Side-chain swaps in a nanobody against a BlaI/MecI/CopY family regulator

Our target was a BlaI/MecI/CopY family transcriptional regulator from Angelakisella massiliensis.

Target sequence: MTIPKKKLSDSELEIMLAVWDAGRPITGSEILQQIRQKRTWALSTLMTVLTRLVEKGYLACDRSTRNNLYSPLVEEEEYKEEESRSFLHRMYGNSLPSLISCLYKSGAIGDKDLEELQDFLDQAQKEE

Starting nanobody, numbered straight along the chain: EVQLVESGGGLVQAGGSLRLSCVASGIGAGLDAAAWYRQPPGNERDWVATIAGSRKYYADSVKGRFTVSRDNAKNTLYLQMNSLEPEDTATYYCWDLGHQIWGQGTLVTVSS

The predicted pose of the binder on its target:
Amino acid sequence: MTIPKKKLSDSELEIMLAVWDAGRPITGSEILQQIRQKRTWALSTLMTVLTRLVEKGYLACDRSTRNNLYSPLVEEEEYKEEESRSFLHRMYGNSLPSLISCLYKSGAIGDKDLEELQDFLDQAQKEE
Amino acid sequence: EVQLVESGGGLVQAGGSLRLSCVASGIGAGLDAAAWYRQPPGNERDWVATIAGSRKYYADSVKGRFTVSRDNAKNTLYLQMNSLEPEDTATYYCWDLGHQIWGQGTLVTVSS
Repeated sequence: MTIPKKKLSDSELEIMLAVWDAGRPITGSEILQQIRQKRTWALSTLMTVLTRLVEKGYLACDRSTRNNLYSPLVEEEEYKEEESRSFLHRMYGNSLPSLISCLYKSGAIGDKDLEELQDFLDQAQKEE
Repeated sequence: EVQLVESGGGLVQAGGSLRLSCVASGIGAGLDAAAWYRQPPGNERDWVATIAGSRKYYADSVKGRFTVSRDNAKNTLYLQMNSLEPEDTATYYCWDLGHQIWGQGTLVTVSS
């Protein structure tokens, strides 16, 4: 399955995170209840965004029952891989060290994060 | 227009197995997202399984016994039913989430 070309907005990503976390097909009401823990959402607004996500190819909607059931067509890991690659390309010319340097200089990450990264690199080199 | 045709139903003894097929035909046919439903005699249609993208979901009553799958090259959805019980007796329907259409159904009868 090819990742849809249209990116997720912040609101769309919030909804997709709820759907990915569900582990089963879920209704719009169930999605609403989960995302309202973070901020105010109108049901009508949610339904409009869900329709958009279906049109973009991120969700499938089963309309055979009284309440629509939503399932993801794109896996969270697939989306994260493509979005991370795209972001690194667009902003940092595919230079991971440039991204890490930017985050460290800004204080967004610190020495503990660099230690964890070093541990990851050590492990990845041993396992390939 | 897309059409769905189920097959593979029949009479089987409890503990037996059946494999149902649902073939999608027509221009634009595809089963990226599809489901199996069943309607026991005299009852409402119940959800059985859904396949969407790489995910497969099952009703609790069939989990571990039924497996949904598809062959995209043949535009065919399958339901492998093992360890069948009399309570599995129903007409089984294929539902295409993308085109929002039903098949005609295939009857499965499980005798004790």

Nothing was measured in a lab: every structure and outcome here was a computed prediction.

The first mutant carried R55N and Q100W, and its predicted effect on binding was very unfavorable. In the binder's CDR2, R55 had formed a salt bridge with target E75, hydrogen-bonded to the backbone of W20 and leaned on P72. In CDR3, Q100 had rested against target R63. The mutant could not be placed reliably on the target, so neither swap could be singled out, and we stayed with the starting design.

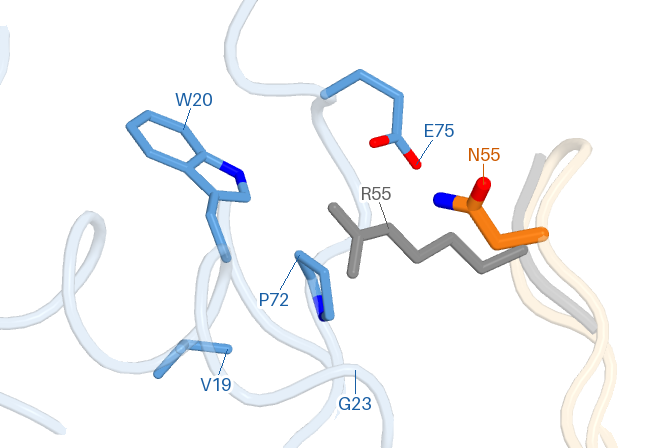
R55N is overlaid on the earlier pose near target W20, P72 and E75, with the old side chain gray, the new one orange and target residues blue. These views use one predicted model apiece and draw its polar contacts as dashes; some don't hold up in repeat predictions, and the text doesn't count them.

The Y57F and Q100R mutant was expected to bind far more weakly than the best design so far. Binder Y57, in CDR2, had lain along the target loop of G23, R24 and P25, and phenylalanine removed only its hydroxyl. Arginine at binder position 100 may have been repelled by target R63, though no dependable complex emerged to show it.

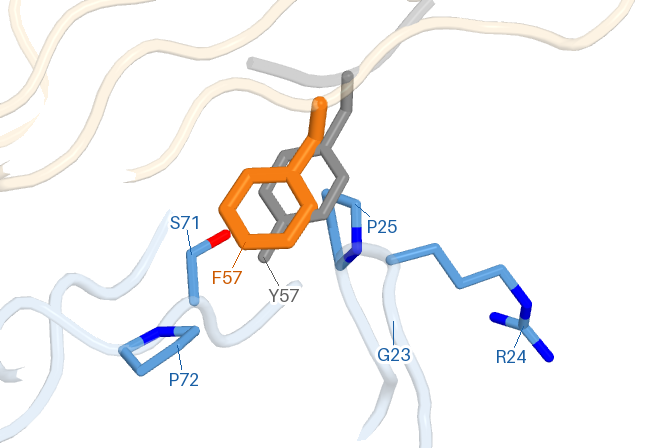
Y57F is shown beside target G23, R24 and P25.

Next to the best design so far, the G53F and Y57E mutant was predicted to bind far worse. Binder G53, in CDR2, had only grazed target L73. These swaps put a bulky ring where there had been no side chain, and a carboxylate where a ring had covered the target loop. Either could have hurt, and the new binding geometry was uncertain.

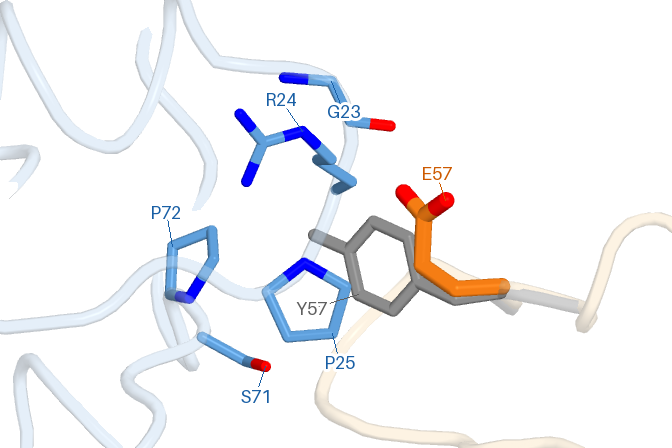
Y57E is overlaid on the earlier pose by target G23, R24 and P25.

For A52S with Y57F, the computed verdict was strongly unfavorable. Binder A52, also in CDR2, had sat at the edge of target S71, P72 and L73. Chemically, little changed, with a hydroxyl added here and one removed there, yet the mutant found no convincing fit. The contacts did not explain so large a loss.

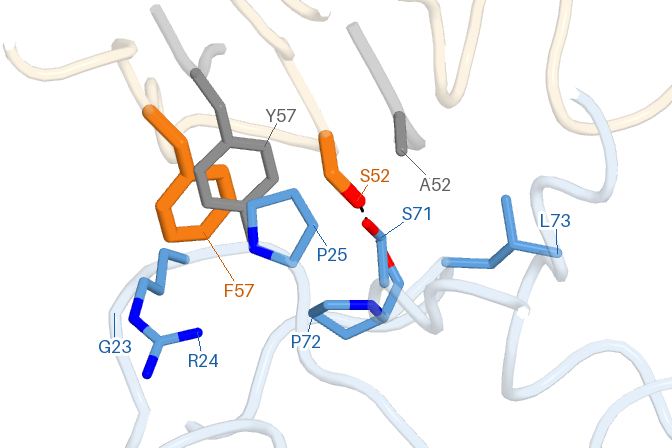
Y57F and A52S appear with target G23 to P25 and S71 to L73.

The R55W and L97D mutant was forecast to show much weaker binding than the best design so far. Tryptophan could not replace the salt bridge to target E75. Binder L97, in CDR3, had covered A60, C61 and D62 on a target strand, so aspartate there may have set acid against acid. Without a trustworthy pose, that remained an inference.

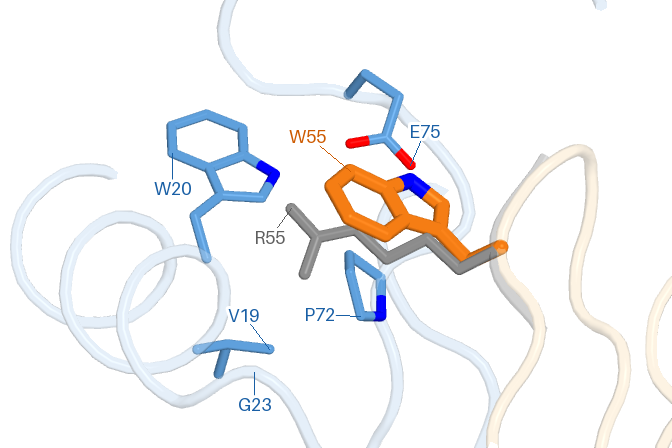
R55W is overlaid on the earlier pose near target W20, P72 and E75.

Compared with the best design so far, the D32A and A35P mutant had far poorer modelled binding. Both positions lay in the binder's CDR1, with D32 brushing target L73 and A35 brushing target D62. Such faint contacts explained little, and the mutant's placement was unresolved. Proline restricts the backbone and lacks an amide hydrogen, so it may have disturbed the nanobody itself.

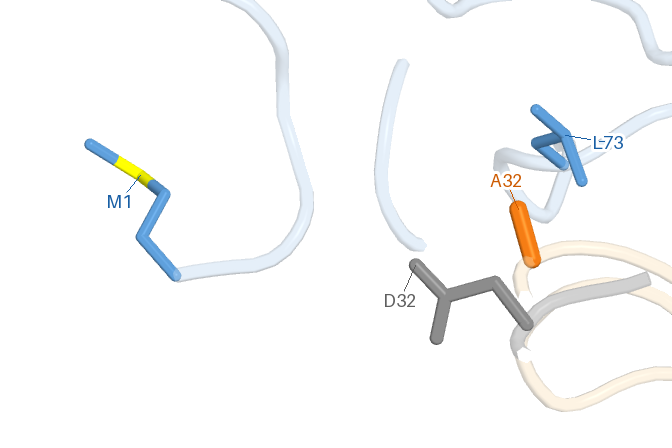
D32A is shown with target M1 and L73.

Then came D32W, Y57I and W95E: highly unfavorable, by prediction. Binder W95, in CDR3, had hydrogen-bonded to target D62 and pressed against S64. A charged glutamate could not donate that bond and might have repelled D62. But the binder also lost its ring at 57 and gained bulk at 32, and no clear pose emerged.

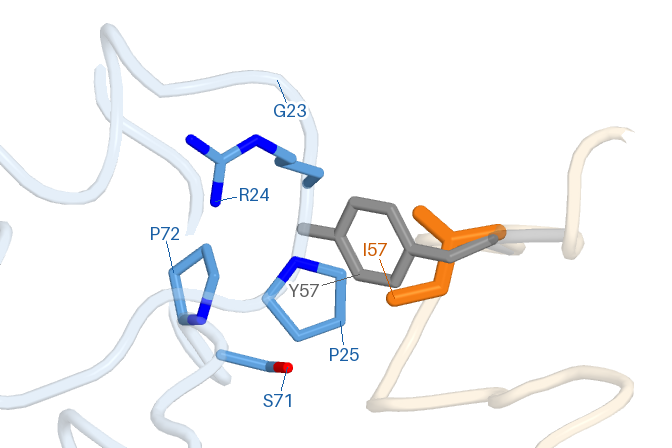
Y57I is overlaid on the earlier pose beside target G23, R24 and P25.

The D32E and Y57I mutant was expected to bind much more weakly than the best design so far. The binder's acid at 32, on the fringe of the interface, merely grew longer, while the flat ring at 57 became a branched chain. Poorer coverage of the target loop was a plausible cause, although the new contacts could not be established.

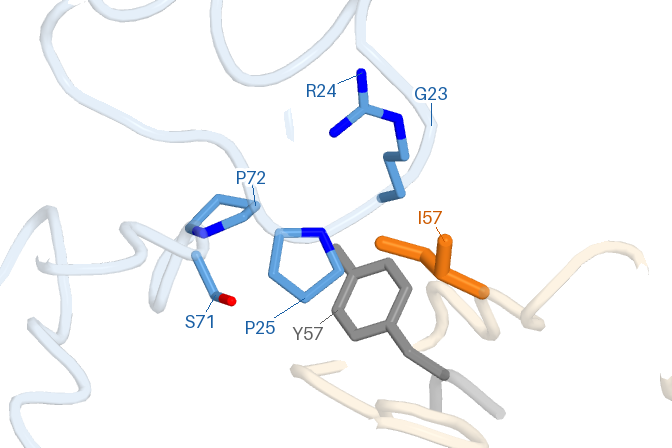
Y57I appears with target G23, R24, P25 and P72.

Set beside the best design so far, the G53A and Y57R mutant was predicted to bind far worse. Alanine added just a methyl group near target L73. Arginine replaced an aromatic ring with a flexible, positive chain near target R24, which may have been a poor match. The mutant had no reliable position on the target.

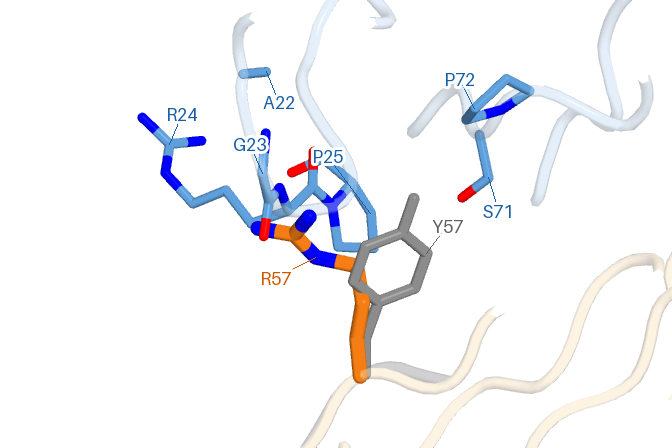
Y57R is overlaid on the earlier pose near target A22 to P25.

A52L with Y57F came out as very unfavorable for predicted binding. Leucine needed more room than alanine beside target S71, P72 and L73, and no firm fit was found. Crowding could hardly be the whole story, since the mutant with small serine at binder position 52 had also fared badly, and both carried Y57F.

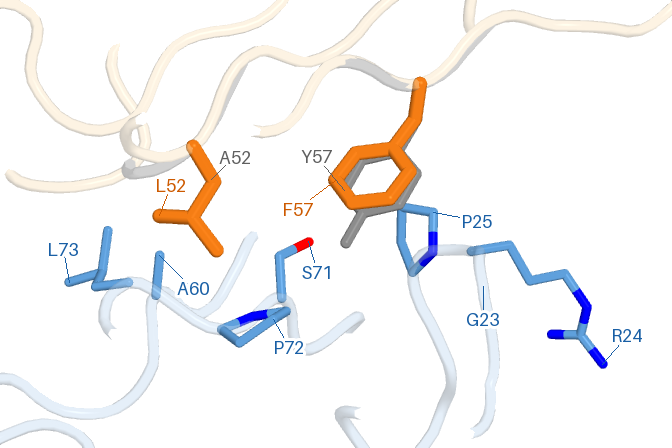
Y57F and A52L are overlaid on the earlier pose by target P25, S71, P72 and L73.

The L97Y and Q100I mutant was computed to bind far more weakly than the best design so far. Both swaps fell in the binder's CDR3. Tyrosine may have been too large against the target strand, and isoleucine offered nothing polar to target R63. The complex was too uncertain to check either idea.

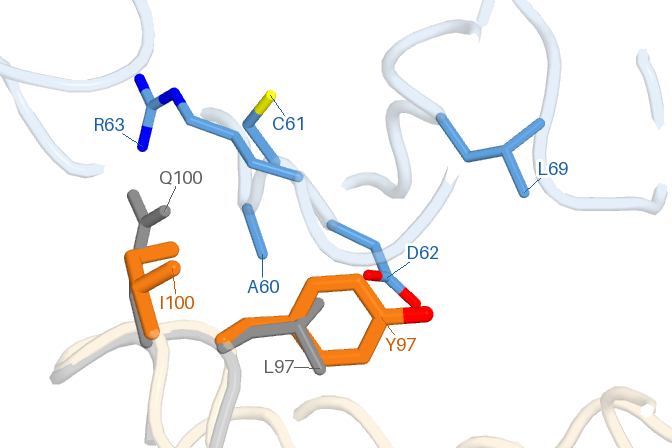
L97Y and Q100I are overlaid on the earlier pose along target A60 to R63.

Relative to the best design so far, the A52D and G53I mutant was expected to bind much worse. Two tiny binder residues near target L73 gave way to a charge and a branched chain. That stretch of CDR2 may have lacked room for them, but the mutant gave no credible pose to inspect.

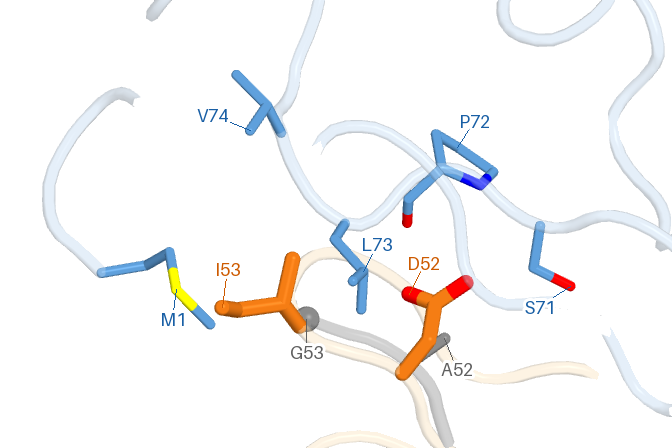
A52D and G53I are overlaid on the earlier pose near target S71 to V74.

For G53T, R55Y and Y57D, the prediction was sharply unfavorable. The binder's CDR2 lost a flexible glycine, its positive partner for target E75 and its ring against target P25, all at once. With no settled arrangement of the two proteins, the causes stayed tangled. The starting nanobody remained the best design so far.

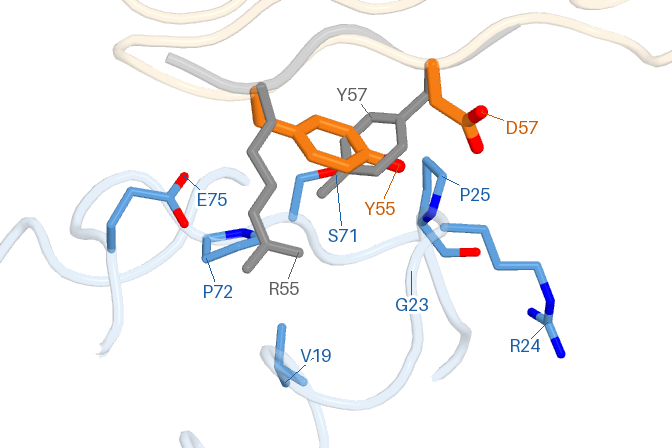
R55Y and Y57D are overlaid on the earlier pose by target R24, P25, P72 and E75.

The G53A and S54K mutant was predicted to bind more strongly than the best design so far. Binder A53 now sat against target L73, which glycine had hardly reached. Binder S54 had hydrogen-bonded to target E75, whereas the longer, positive lysine formed a salt bridge with E78 on a target helix. Farther away, binder Q100 gained a hydrogen bond to the backbone of target R63.

A methyl against a leucine and a lysine against an acid both made chemical sense, though neither was tested alone. Recall that G53A had also accompanied Y57R, which now looked the likelier cause of that loss. G53A and S54K were carried forward.

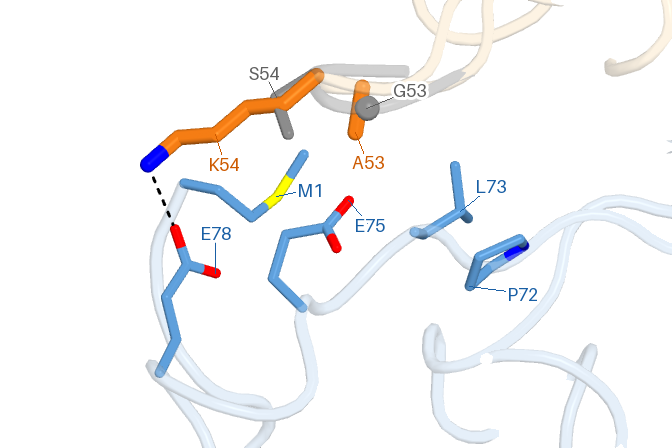
S54K and G53A are shown with target L73, E75 and E78.

Next to this new best design so far, the D32I and Q100E mutant was modelled to bind better. Binder D32 had no consistent contact by then, and isoleucine only skimmed target L73. Binder Q100 had been hydrogen-bonding to the backbone of target C61 and R63. Glutamate gave up those bonds but stayed against R63 and formed a salt bridge with it. That charge pairing seemed the likelier source of the gain, and it fitted the losses in mutants with tryptophan, arginine or isoleucine there, but it was not isolated. Both swaps were kept.

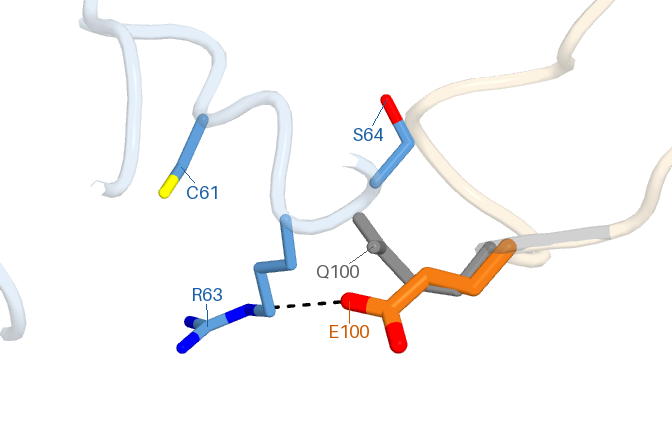
Q100E appears beside target C61, R63 and S64.

L97I with G98F had essentially no predicted effect on binding. In CDR3, isoleucine kept contact with target D62 but let go of A60 and C61. Binder G98 had had no regular partner, and phenylalanine there reached target L73. A loss and a gain may have cancelled, or neither may have mattered much. An added hydrophobic contact was no guarantee of progress, and this pair was set aside.

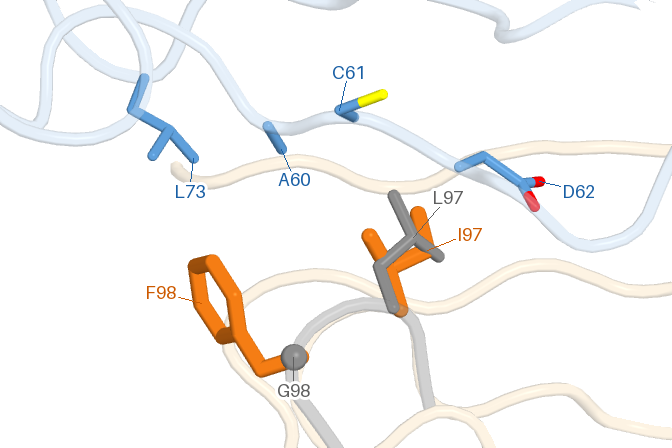
L97I and G98F are shown with target A60, C61, D62 and L73.

The R55N, Y57F and L97I mutant was expected to show stronger binding than the best design so far. At binder position 55, the salt bridge to target E75 gave way to a hydrogen bond from asparagine to the backbone of target P72. Binder F57 covered target G23, R24, P25 and P72 just as tyrosine had, suggesting that the hydroxyl was dispensable here. Binder I97 again touched only target D62.

Perhaps a short polar residue suited position 55 once the neighboring K54 supplied a positive charge. Notice that each of these swaps had appeared earlier in a mutant that did not advance, so their value seemed to depend on the surrounding sequence. All three went forward together.

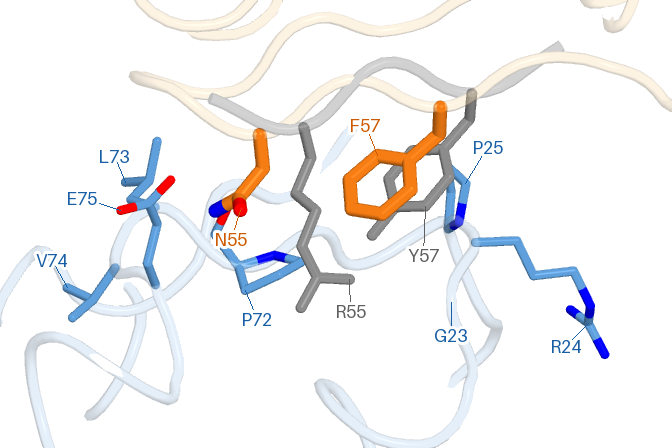
Y57F and R55N appear with target G23 to P25, P72 and E75.

Against the best design so far, the N55F and F57W mutant was predicted to bind worse. Phenylalanine at binder position 55 lay against target P72, V74 and E75, but lost the backbone hydrogen bond. Tryptophan at 57 kept the old contacts, reached target S71 and hydrogen-bonded to the backbone of G23. Touching more of the target evidently did not help, perhaps because of the lost bond or the strain of fitting two large rings close together. Neither swap was kept.

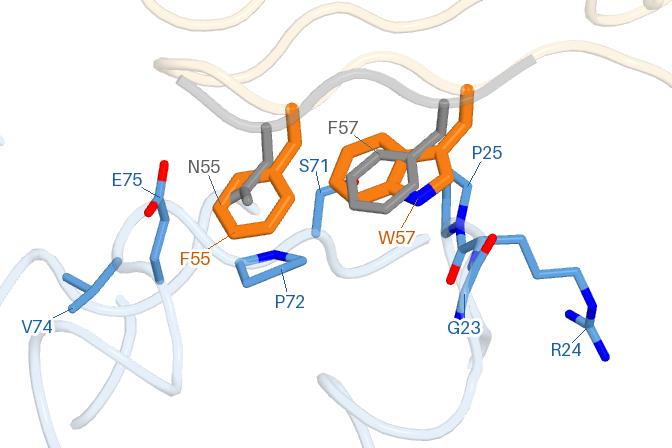
F57W and N55F are shown with target G23, P25, S71, P72, V74 and E75.

For N55R with F57L, the computed effect was strongly unfavorable. Arginine regained the salt bridge to target E75 but gave up the hydrogen bond to P72, and binder K54 lost its contact with E75. Leucine at 57 still met target G23, R24 and P25 but no longer reached P72. The missing ring may have mattered, as every mutant without one there fared badly, or the adjacent positive side chains may have competed. Both swaps were dropped.

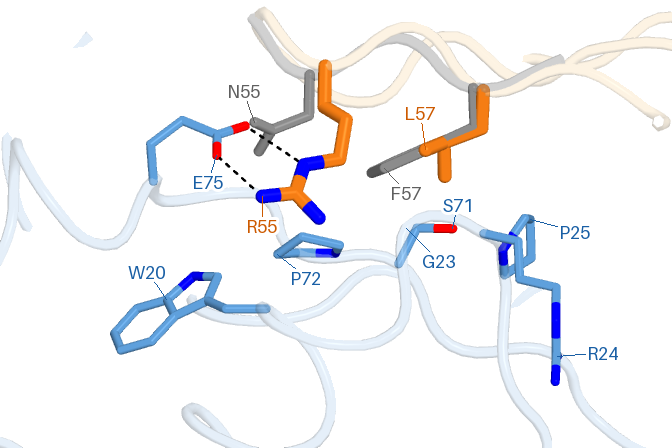
F57L and N55R appear beside target G23 to P25, P72 and E75.

The best design overall therefore carried D32I, G53A, S54K, R55N, Y57F, L97I and Q100E. It was predicted to bind far better than the start, with a confidently modelled interface.

Final sequence: EVQLVESGGGLVQAGGSLRLSCVASGIGAGLIAAAWYRQPPGNERDWVATIAAKNKFYADSVKGRFTVSRDNAKNTLYLQMNSLEPEDTATYYCWDIGHEIWGQGTLVTVSS

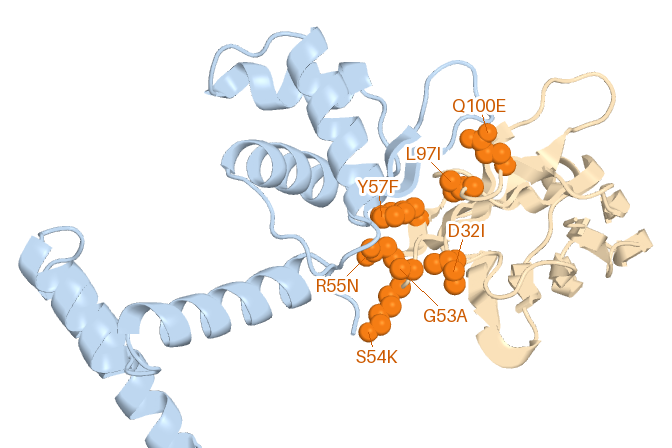
The whole final complex is shown with the target pale blue, the binder pale orange and side chains that differ from the start as orange spheres.

So what did this target want from a binder? In CDR2, the predictions favored a small alanine at 53 against target L73, a lysine at 54 reaching target E75 and E78, a short hydrogen-bond donor at 55 for the backbone of target P72, and a phenyl ring at 57 across target G23 to P25 and P72. In CDR3, they favored an aliphatic residue at 97 against target D62 and an acid at 100 facing target R63.

Unchanged binder residues carried the rest. Y37 and W95 hydrogen-bonded to target D62 and, with W102, engaged target S64, while W47 and T50 lay against target P25.

The predictions went against mutants with a non-aromatic residue at binder position 57, large rings at 55, anything bigger than alanine at 52 or 53, acids at 95 or 97, a positive charge at 100, or proline at 35. Because the swaps always came in groups, these preferences applied most safely to the combinations in which they appeared.